Mutating a nanobody against a Bacteroidia histidine kinase

The target is a histidine kinase from Bacteroidia, possibly just one domain of the full protein. Its site is a mostly helical surface, where hydrophobic side chains lie among acidic and basic ones, together with an adjoining loop.

Target sequence: MKILLVEDNLMNQKVVMFNLKKLDCEILAAVTGSQAIDLFKNNTFDLVLMDIMLPEMDGYEITAVIRKIEMENHVEKPVPIIALTANTYDNDKEKCFNAGMNDYLSKPFNARQLIEMIEKYMPQATE

Starting nanobody sequence: EVQLVESGGGLVQAGGSLRLSCVASGIIIEDDPMAWYRQPPGNERDWVATIGLFRIKYADSVKGRFTVSRDNAKNTLYLQMNSLEPEDTATYYCWDAVYNIWGQGTLVTVSS

In silico complex, binder last:
């Protein structure tokens, strides 16, 4: 399982990687929108964890770009994109959906909450 | 082929203005999130401004002085730079997020 983590704070990246240590997954991290898009175009990911508040280009804009790339490449199943957001009120949920995200996880979250969200969107690993 | 070509750079005195152009060929840039970056001599590339699907953002150092815009009929992205300072001296690059392509850059030199 290969995960794209888009998060500009390196400490927060390490927390996510530590919380996912139990899962046998590869995590590639980006700190900016341009890095995230570069990684997305050069790799195949099973899931994207997308922080909303990012410098330069926020998580809504990056998500919209990813969806455009998938549409142009005729991708059969768009990658699941999970927002990591500090707010869960009505406007923020609607913005996530309108940008093309599949779900959201409210900050702060613990390892259990993160793992459960990822497992919700995992393809079944049983052959 | 697909490319972005910046132009409009040059030598300008502090307090002056320049307008940079980024002409796209081989793609249609309408509705693409795009950005301007700059690389000061001997330094890393810095973000300047983004024109996104949902909003336009500026780096704090240029806010109020620089304006990004797009002319879809000419397939061109612009950066209007006013009240230029010597610290704005850099090679300026445009970037298209959807295609992940960069222009070659145009040099802006601001003298005191």
């Amino acid at each position: 399982m290969k995960i794209l983590l888009v998060e500009d704070n390196l400490m927060n990246q390490k927390v996510v990687m530590f919380n996912l240590k139990k899962l046998d997954c590869e995590i590639l991290a980006a700190v900016t929108g341009s890095q995230a898009i570069d990684l997305f175009k050069n790799n195949t990911f099973d899931l994207v964890l997308m922080d909303i508040m990012l410098p330069e280009m926020d998580g809504y804009e990056i998500t919209a770009v990813i969806r455009k790339i998938e549409m142009e490449n005729h991708v059969e199943k768009p990658v699941p994109i999970i927002a990591l957001t500090a707010n869960t009120y009505d406007n923020d949920k609607e913005k996530c959906f309108n940008a093309g995200m599949n779900d959201y996880l409210s900050k702060p979250f613990n390892a259990r909450q993160l793992i459960e969200m990822i497992e919700k969107y995992m393809p079944q690993a049983t052959e | 082929e697909v490319q972005l070509v910046e132009s409009g750079g040059g030598l300008v005195q502090a307090g002056g203005s320049l307008r940079l152009s980024c002409v796209a060929s081989g793609i249609i840039i309408e509705d693409d999130p795009m950005a301007w970056y700059r690389q000061p001599p001997g330094n890393e590339r810095d973000w300047v401004a983004t024109i996104g699907l949902f909003r336009i953002k500026y780096a704090d150092s240029v806010k109020g002085r620089f304006t990004v815009s797009r002319d879809n009929a000419k397939n061109t992205l612009y950066l209007q730079m006013n009240s230029l300072e010597p610290e704005d001296t850099a090679t300026y690059y445009c970037w298209d997020a959807v295609y992940n392509i960069w222009g070659q850059g145009t040099l802006v030199t601001v003298s005191s």

All structures and binding effects described here are predicted by computer, not measured in a laboratory. Residues are numbered sequentially along each chain, without an antibody numbering scheme. Each mutant is made from the running best, initially the starting nanobody, and compared with it. Mutations are always in the nanobody, and target residues are identified as such.

The first mutation, p.Tyr99Phe, removes a hydroxyl from a CDR3 residue whose backbone hydrogen-bonds to target Lys41. The predicted grip on the target neither tightens nor loosens. Phe99 keeps the bond, which does not involve the hydroxyl, and the mutation is set aside.

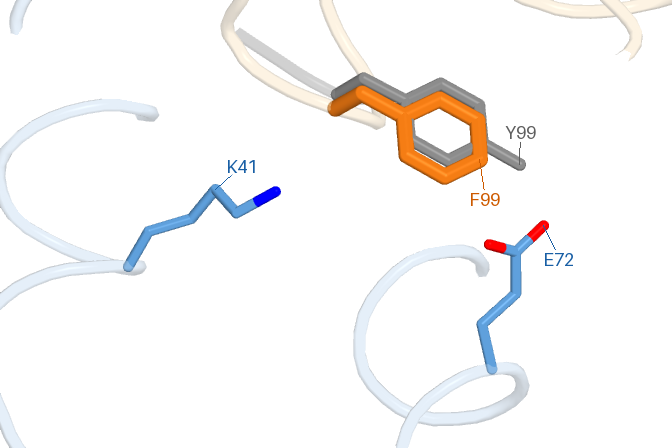
The p.Tyr99Phe mutation near target Lys41 and Glu72, with the old side chain gray, the new one orange and target residues blue. The close-ups each come from a single predicted structure, whose polar contacts are dashed; the description keeps to bonds found in a majority of the models.

In CDR1, p.Asp31Gln replaces an acid that only grazes target Lys68. In silico, affinity is on par with the running best. Gln31 is just as peripheral, so the charge seems to matter little. Asp31 stays.

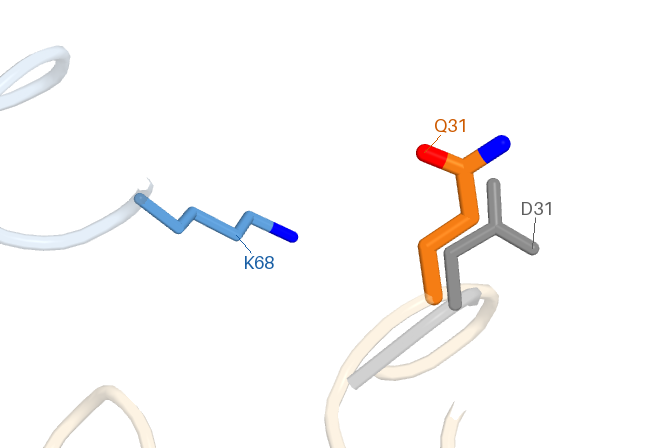
The p.Asp31Gln mutation near target Lys68.

The CDR2 mutation p.Thr50Asp alters a residue that hydrogen-bonds to the backbone of target Glu56. By the model's reckoning, this mutant is a far weaker binder, and it is rejected. It cannot be placed reliably on the target, so its contacts are unknown. Plausibly, a carboxylate is a poor substitute for a hydroxyl beside an acidic loop.

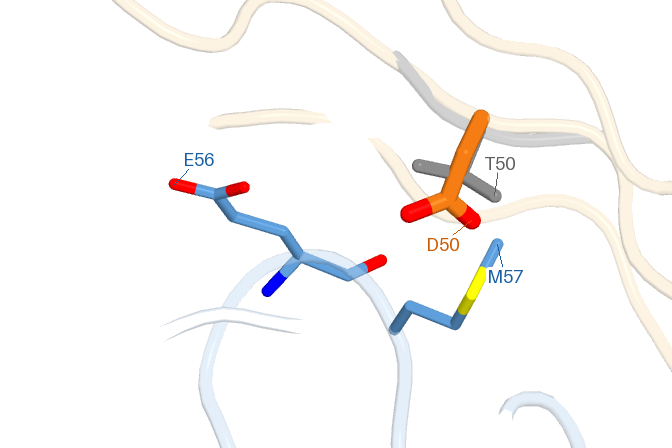
The p.Thr50Asp mutant laid onto the earlier design's pose, with target Glu56 and Met57.

With p.Phe54Gly, CDR2 gives up a ring that rests against target Tyr60, Glu61, Ala64 and Ala99, while the residue's backbone bonds to Glu61. In simulations of the complex, the mutant is predicted to bind far less favorably. No dependable binding geometry emerges. Glycine probably leaves the patch uncovered and makes the loop more flexible, so Phe54 stays.

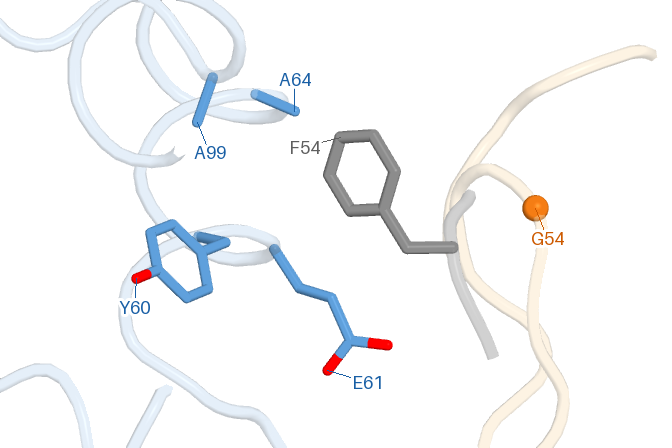
The p.Phe54Gly mutation with target Tyr60, Glu61, Ala64 and Ala99.

In CDR3, p.Asn100Thr changes a residue that touches target Ile37 and Lys41 and hydrogen-bonds to target Asp38. For this mutant, predicted binding is steady. Thr100 touches and bonds to Lys41 but lets go of the other partners, and nanobody Trp95 also loses Ile37. The new bond may offset the losses. Asn100 is retained.

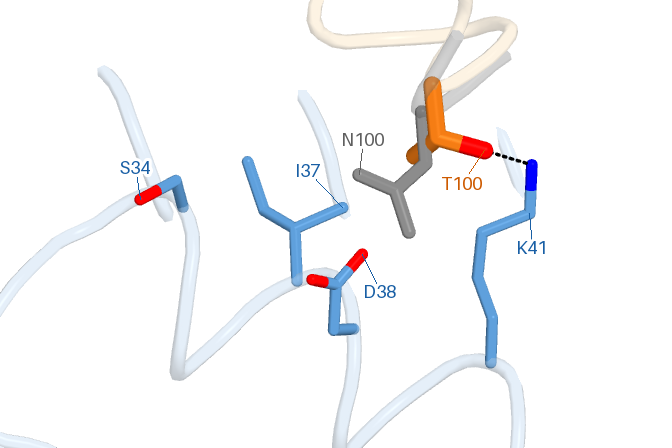
The p.Asn100Thr mutation with target Ser34, Ile37, Asp38 and Lys41.

Next, p.Leu53Asp puts a charge on a CDR2 residue whose backbone bonds to target Glu61. No effect on affinity is expected. Asp53 keeps that bond and forms a salt bridge with target Lys68, but nanobody Asp32 loses its own bridge to that lysine, and the new acid lies near the like-charged Glu61. The bridge seems merely to have changed hands, and the mutation is dropped.

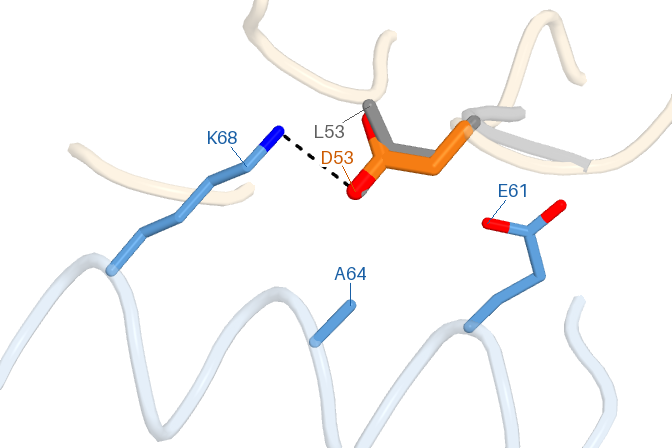
The p.Leu53Asp mutation with target Glu61, Ala64 and Lys68.

The mutation p.Asp31Glu lengthens the acid at the fringe of target Lys68. The computed grip is essentially unchanged. Glu31 gains a backbone hydrogen bond to the lysine, apparently worth little at this edge of the interface. Asp31 remains.

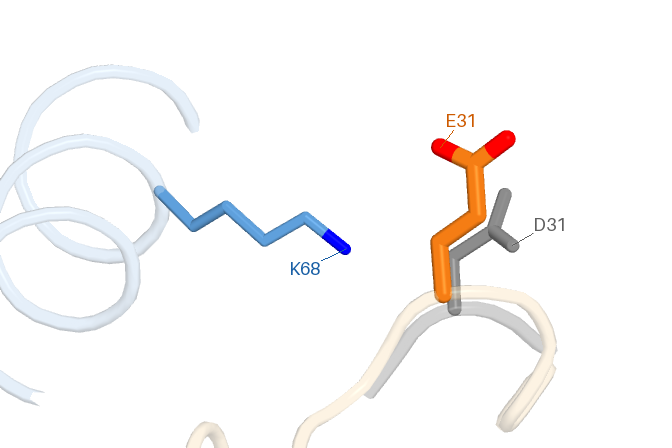
The p.Asp31Glu mutation near target Lys68.

A double mutant combines p.Leu53Gln with p.Trp95Tyr. Leu53 bonds through its backbone to target Glu61, and Trp95 in CDR3 lies against target Ser34, Ile37 and Met57. In silico, affinity declines, and neither mutation is kept. Gln53 preserves the backbone bond, but Tyr95 reaches only Ser34, and nanobody Ala97 shifts from target Val65 to Met57. Lost hydrophobic contact at position 95 is a likely cause, although the two changes are not separated.

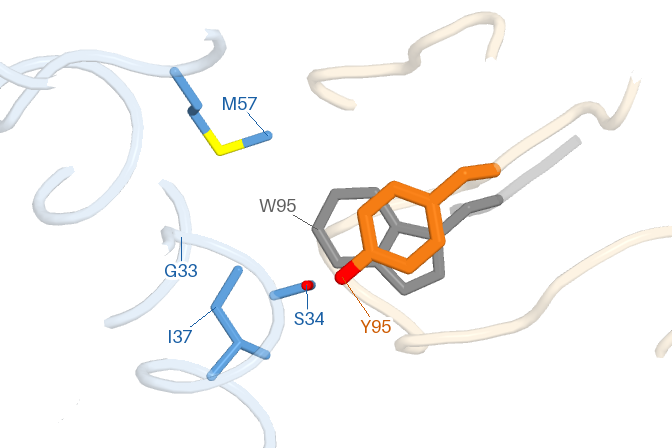
The p.Trp95Tyr mutation with target Gly33, Ser34, Ile37 and Met57.

The mutation p.Leu53Ile moves the branch point of the side chain at the residue bonded to target Glu61. The model rates this mutant a stronger binder, and it becomes the running best. Ile53 keeps the backbone bond and adds contact with target Ala64, suggesting that its shape suits this helix better.

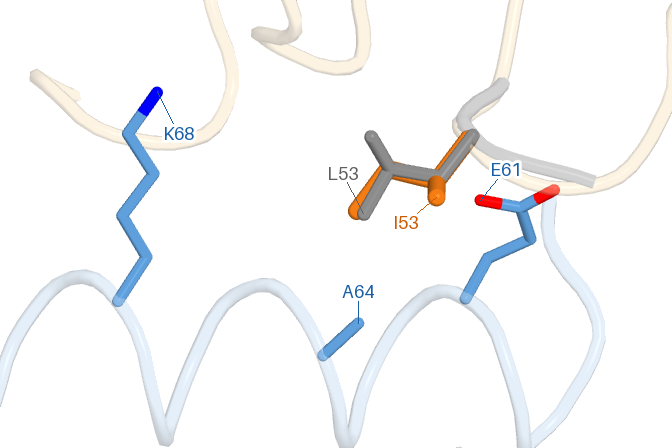
The p.Leu53Ile mutation with target Glu61, Ala64 and Lys68.

Back in CDR3, p.Tyr99His puts a smaller ring on the residue whose backbone bonds to target Lys41. The mutant is predicted to bind more favorably than the running best, and His99 is carried forward. The bond persists, and the only addition is that nanobody Asp32 now sits near the like-charged target Glu72. These contacts do not explain the gain.

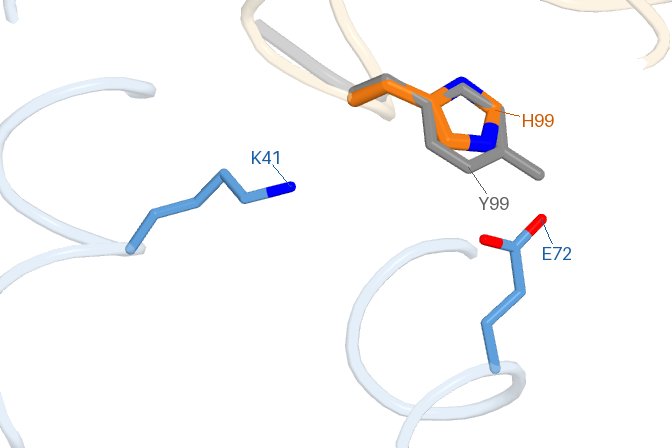
The p.Tyr99His mutation near target Lys41 and Glu72.

In CDR2, p.Lys57Tyr replaces a lysine that began bonded to the backbone of target Leu54 but now only brushes that residue and its neighbors Pro55 and Glu56. Predicted binding holds steady. Tyr57 lies against target Glu56, Met57 and Glu61 and hydrogen-bonds to target Asp58, while nanobody Ile53 loses target Ala64. Gains and losses may cancel, and the running best is unchanged.

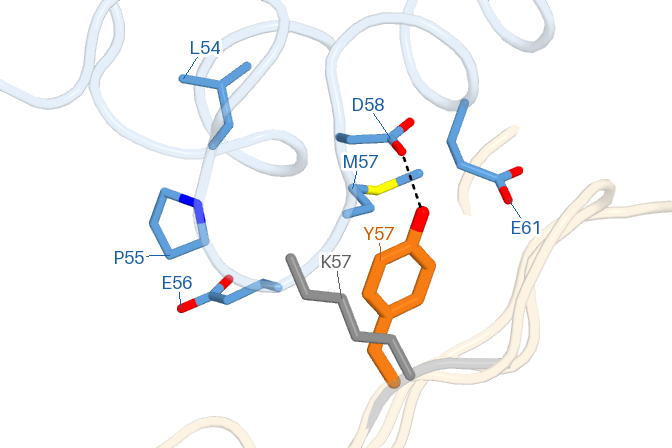
The p.Lys57Tyr mutation with target Leu54, Pro55, Glu56, Met57, Asp58 and Glu61.

The next mutant pairs p.Lys57Tyr, at that lightly engaged lysine, with p.Phe54Trp, at the ring covering target Tyr60, Glu61, Ala64 and Ala99. The expected effect on affinity is beneficial, and both are adopted. Trp54 keeps the same partners, and Tyr57 repeats its earlier contacts. Nanobody Pro33 picks up target Met57 and nanobody Val98 picks up target Val65. Ile53 again loses Ala64, while Asp32 is no longer close to target Glu72. Since Tyr57 alone was neutral, the larger ring at 54 probably supplies the gain, though it may need the tyrosine to do so.

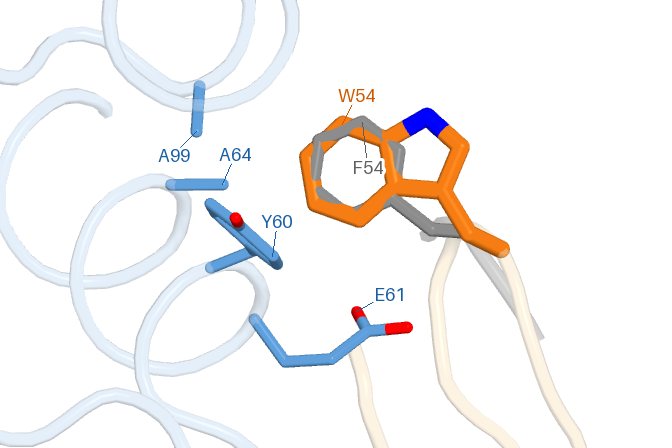
The p.Phe54Trp mutation with target Tyr60, Glu61, Ala64 and Ala99.

In CDR1, p.Asp32Phe exchanges a salt bridge to target Lys68 for an aromatic side chain. The predicted grip tightens, making this the running best. Phe32 settles against target Ala64, Val65 and Lys68, and nanobody Glu30 takes over the bridge. Nanobody Pro33 and Thr50 gain contact with target Glu61 and Met57, respectively, although Val98 loses Val65 and His99 loses its bond to target Lys41. The likely advantage is that a hydrophobic patch is covered while the lysine keeps an acidic partner.

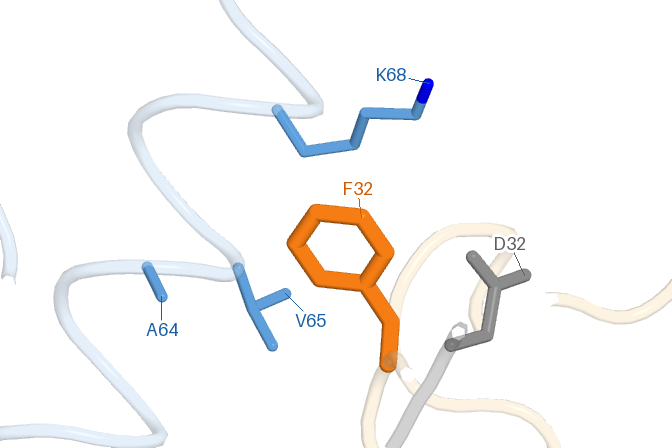
The p.Asp32Phe mutation with target Ala64, Val65 and Lys68.

Then p.Phe32Met substitutes a flexible chain for the ring on target Ala64, Val65 and Lys68. In silico, affinity falls below the running best. Met32 only skims Lys68. The Glu30 bridge and the recent gains at Pro33 and Thr50 disappear, though nanobody Val98 reaches target Ile69. Hydrophobicity alone seems insufficient here, and Phe32 stays.

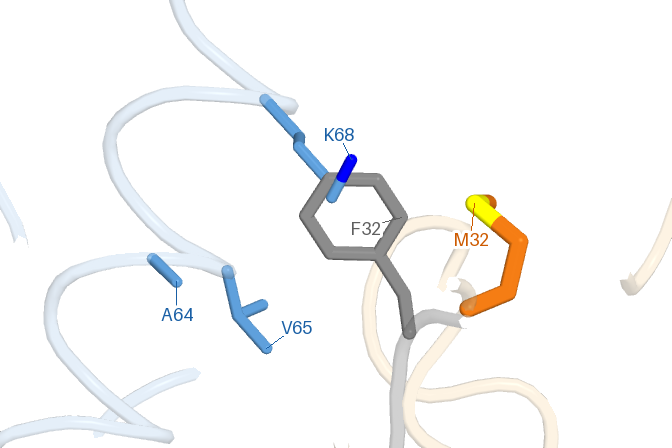
The p.Phe32Met mutation with target Ala64, Val65 and Lys68.

Another double mutant, p.Phe32Leu with p.Ile53Leu, changes that same ring and the residue bonded to target Glu61. By the model's reckoning it is a weaker binder, and it is discarded. Leu32 has no lasting target contact, while Leu53 keeps its backbone bond and touches target Lys68. Nanobody His99 gains target Glu72, but the Glu30 bridge goes, and Pro33 loses target Met57 and Glu61. Either mutation could contribute, since both undo earlier gains.

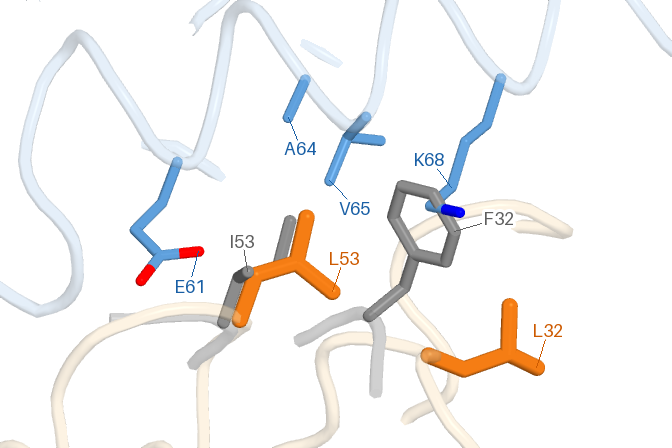
The p.Phe32Leu and p.Ile53Leu mutations with target Glu61, Ala64, Val65 and Lys68.

In CDR3, p.Ala97Ser adds a hydroxyl to a small residue touching target Val65. In simulations, the mutant is predicted to bind about as favorably as the running best. Ser97 keeps the contact without adding a hydrogen bond, so either small side chain seems to fit. Ala97 is retained.

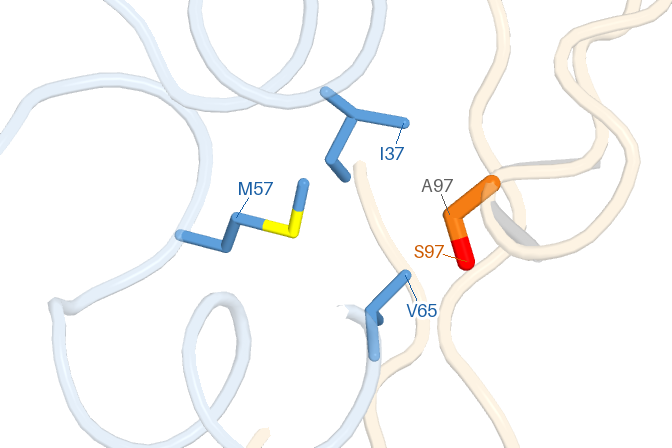
The p.Ala97Ser mutation with target Ile37, Met57 and Val65.

The mutation p.Trp95His shrinks the ring spanning target Ser34, Ile37 and Met57. Predicted binding is much lower, and the mutant is rejected. His95 makes only a glancing contact with Ser34. Elsewhere the nanobody loses the Glu30 bridge, Phe32's contact with target Ala64 and Pro33's with target Glu61. A salt bridge from nanobody Arg55 to target Asp58 and contact between Val98 and target Val65 do not compensate. As with tyrosine, the smaller, more polar ring appears unable to cover the hydrophobic surface.

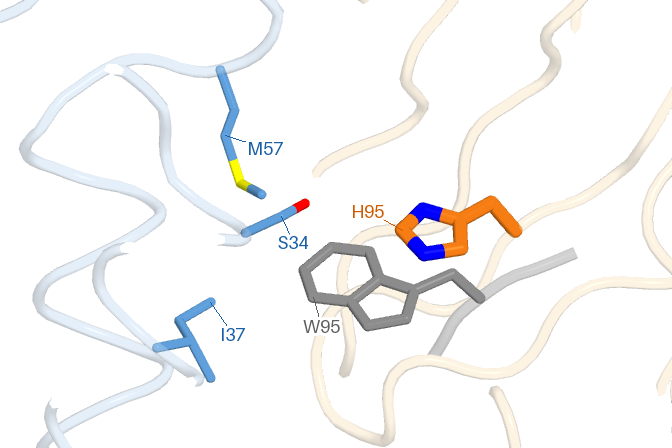
The p.Trp95His mutation with target Ser34, Ile37 and Met57.

With p.His99Asp, an acid replaces a histidine that now sits loosely near target Lys41 and Glu72. No effect on affinity is expected. Asp99 restores the backbone bond to Lys41 but brings negative charge near Glu72, and these may balance. His99 stays.

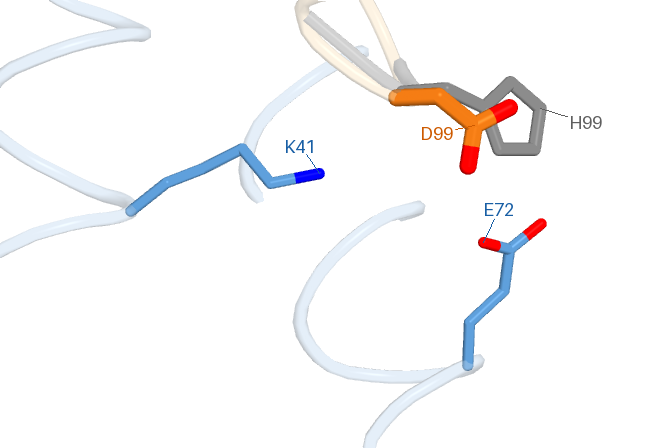
The p.His99Asp mutation near target Lys41 and Glu72.

The best design overall carries p.Asp32Phe, p.Leu53Ile, p.Phe54Trp, p.Lys57Tyr and p.Tyr99His. It is predicted to bind far better than the starting nanobody, and its interface is modelled with confidence.

Final sequence: EVQLVESGGGLVQAGGSLRLSCVASGIIIEDFPMAWYRQPPGNERDWVATIGIWRIYYADSVKGRFTVSRDNAKNTLYLQMNSLEPEDTATYYCWDAVHNIWGQGTLVTVSS

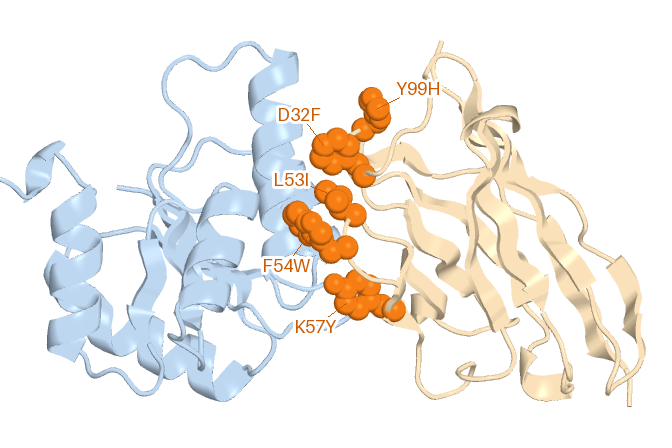
The whole final complex, with the target pale blue, the nanobody pale orange and side chains that differ from the start as orange spheres.

Against this target, the predictions favor large aromatic side chains at three nanobody positions. Trp95 covers target Ser34, Ile37 and Met57, Trp54 covers target Tyr60, Glu61, Ala64 and Ala99, and Phe32 covers target Ala64, Val65 and Lys68. Around them, the model pairs nanobody Glu30 with Lys68 and has the backbone of nanobody residues 53 to 55 bonding to Glu61. Nanobody Thr50 and Tyr57, with framework Tyr37 and Trp47, engage the target's acidic loop.

Isoleucine at nanobody position 53 and histidine at 99 are favored, though the contact Ile53 first gained does not persist and the benefit of His99 is unexplained. Positions 31, 97, 99 and 100 tolerate the alternatives tried. The predictions argue against an acid at 50, glycine at 54, smaller rings at 95 and aliphatic replacements for the ring at 32, and they give little reward for a new polar contact that merely replaces another.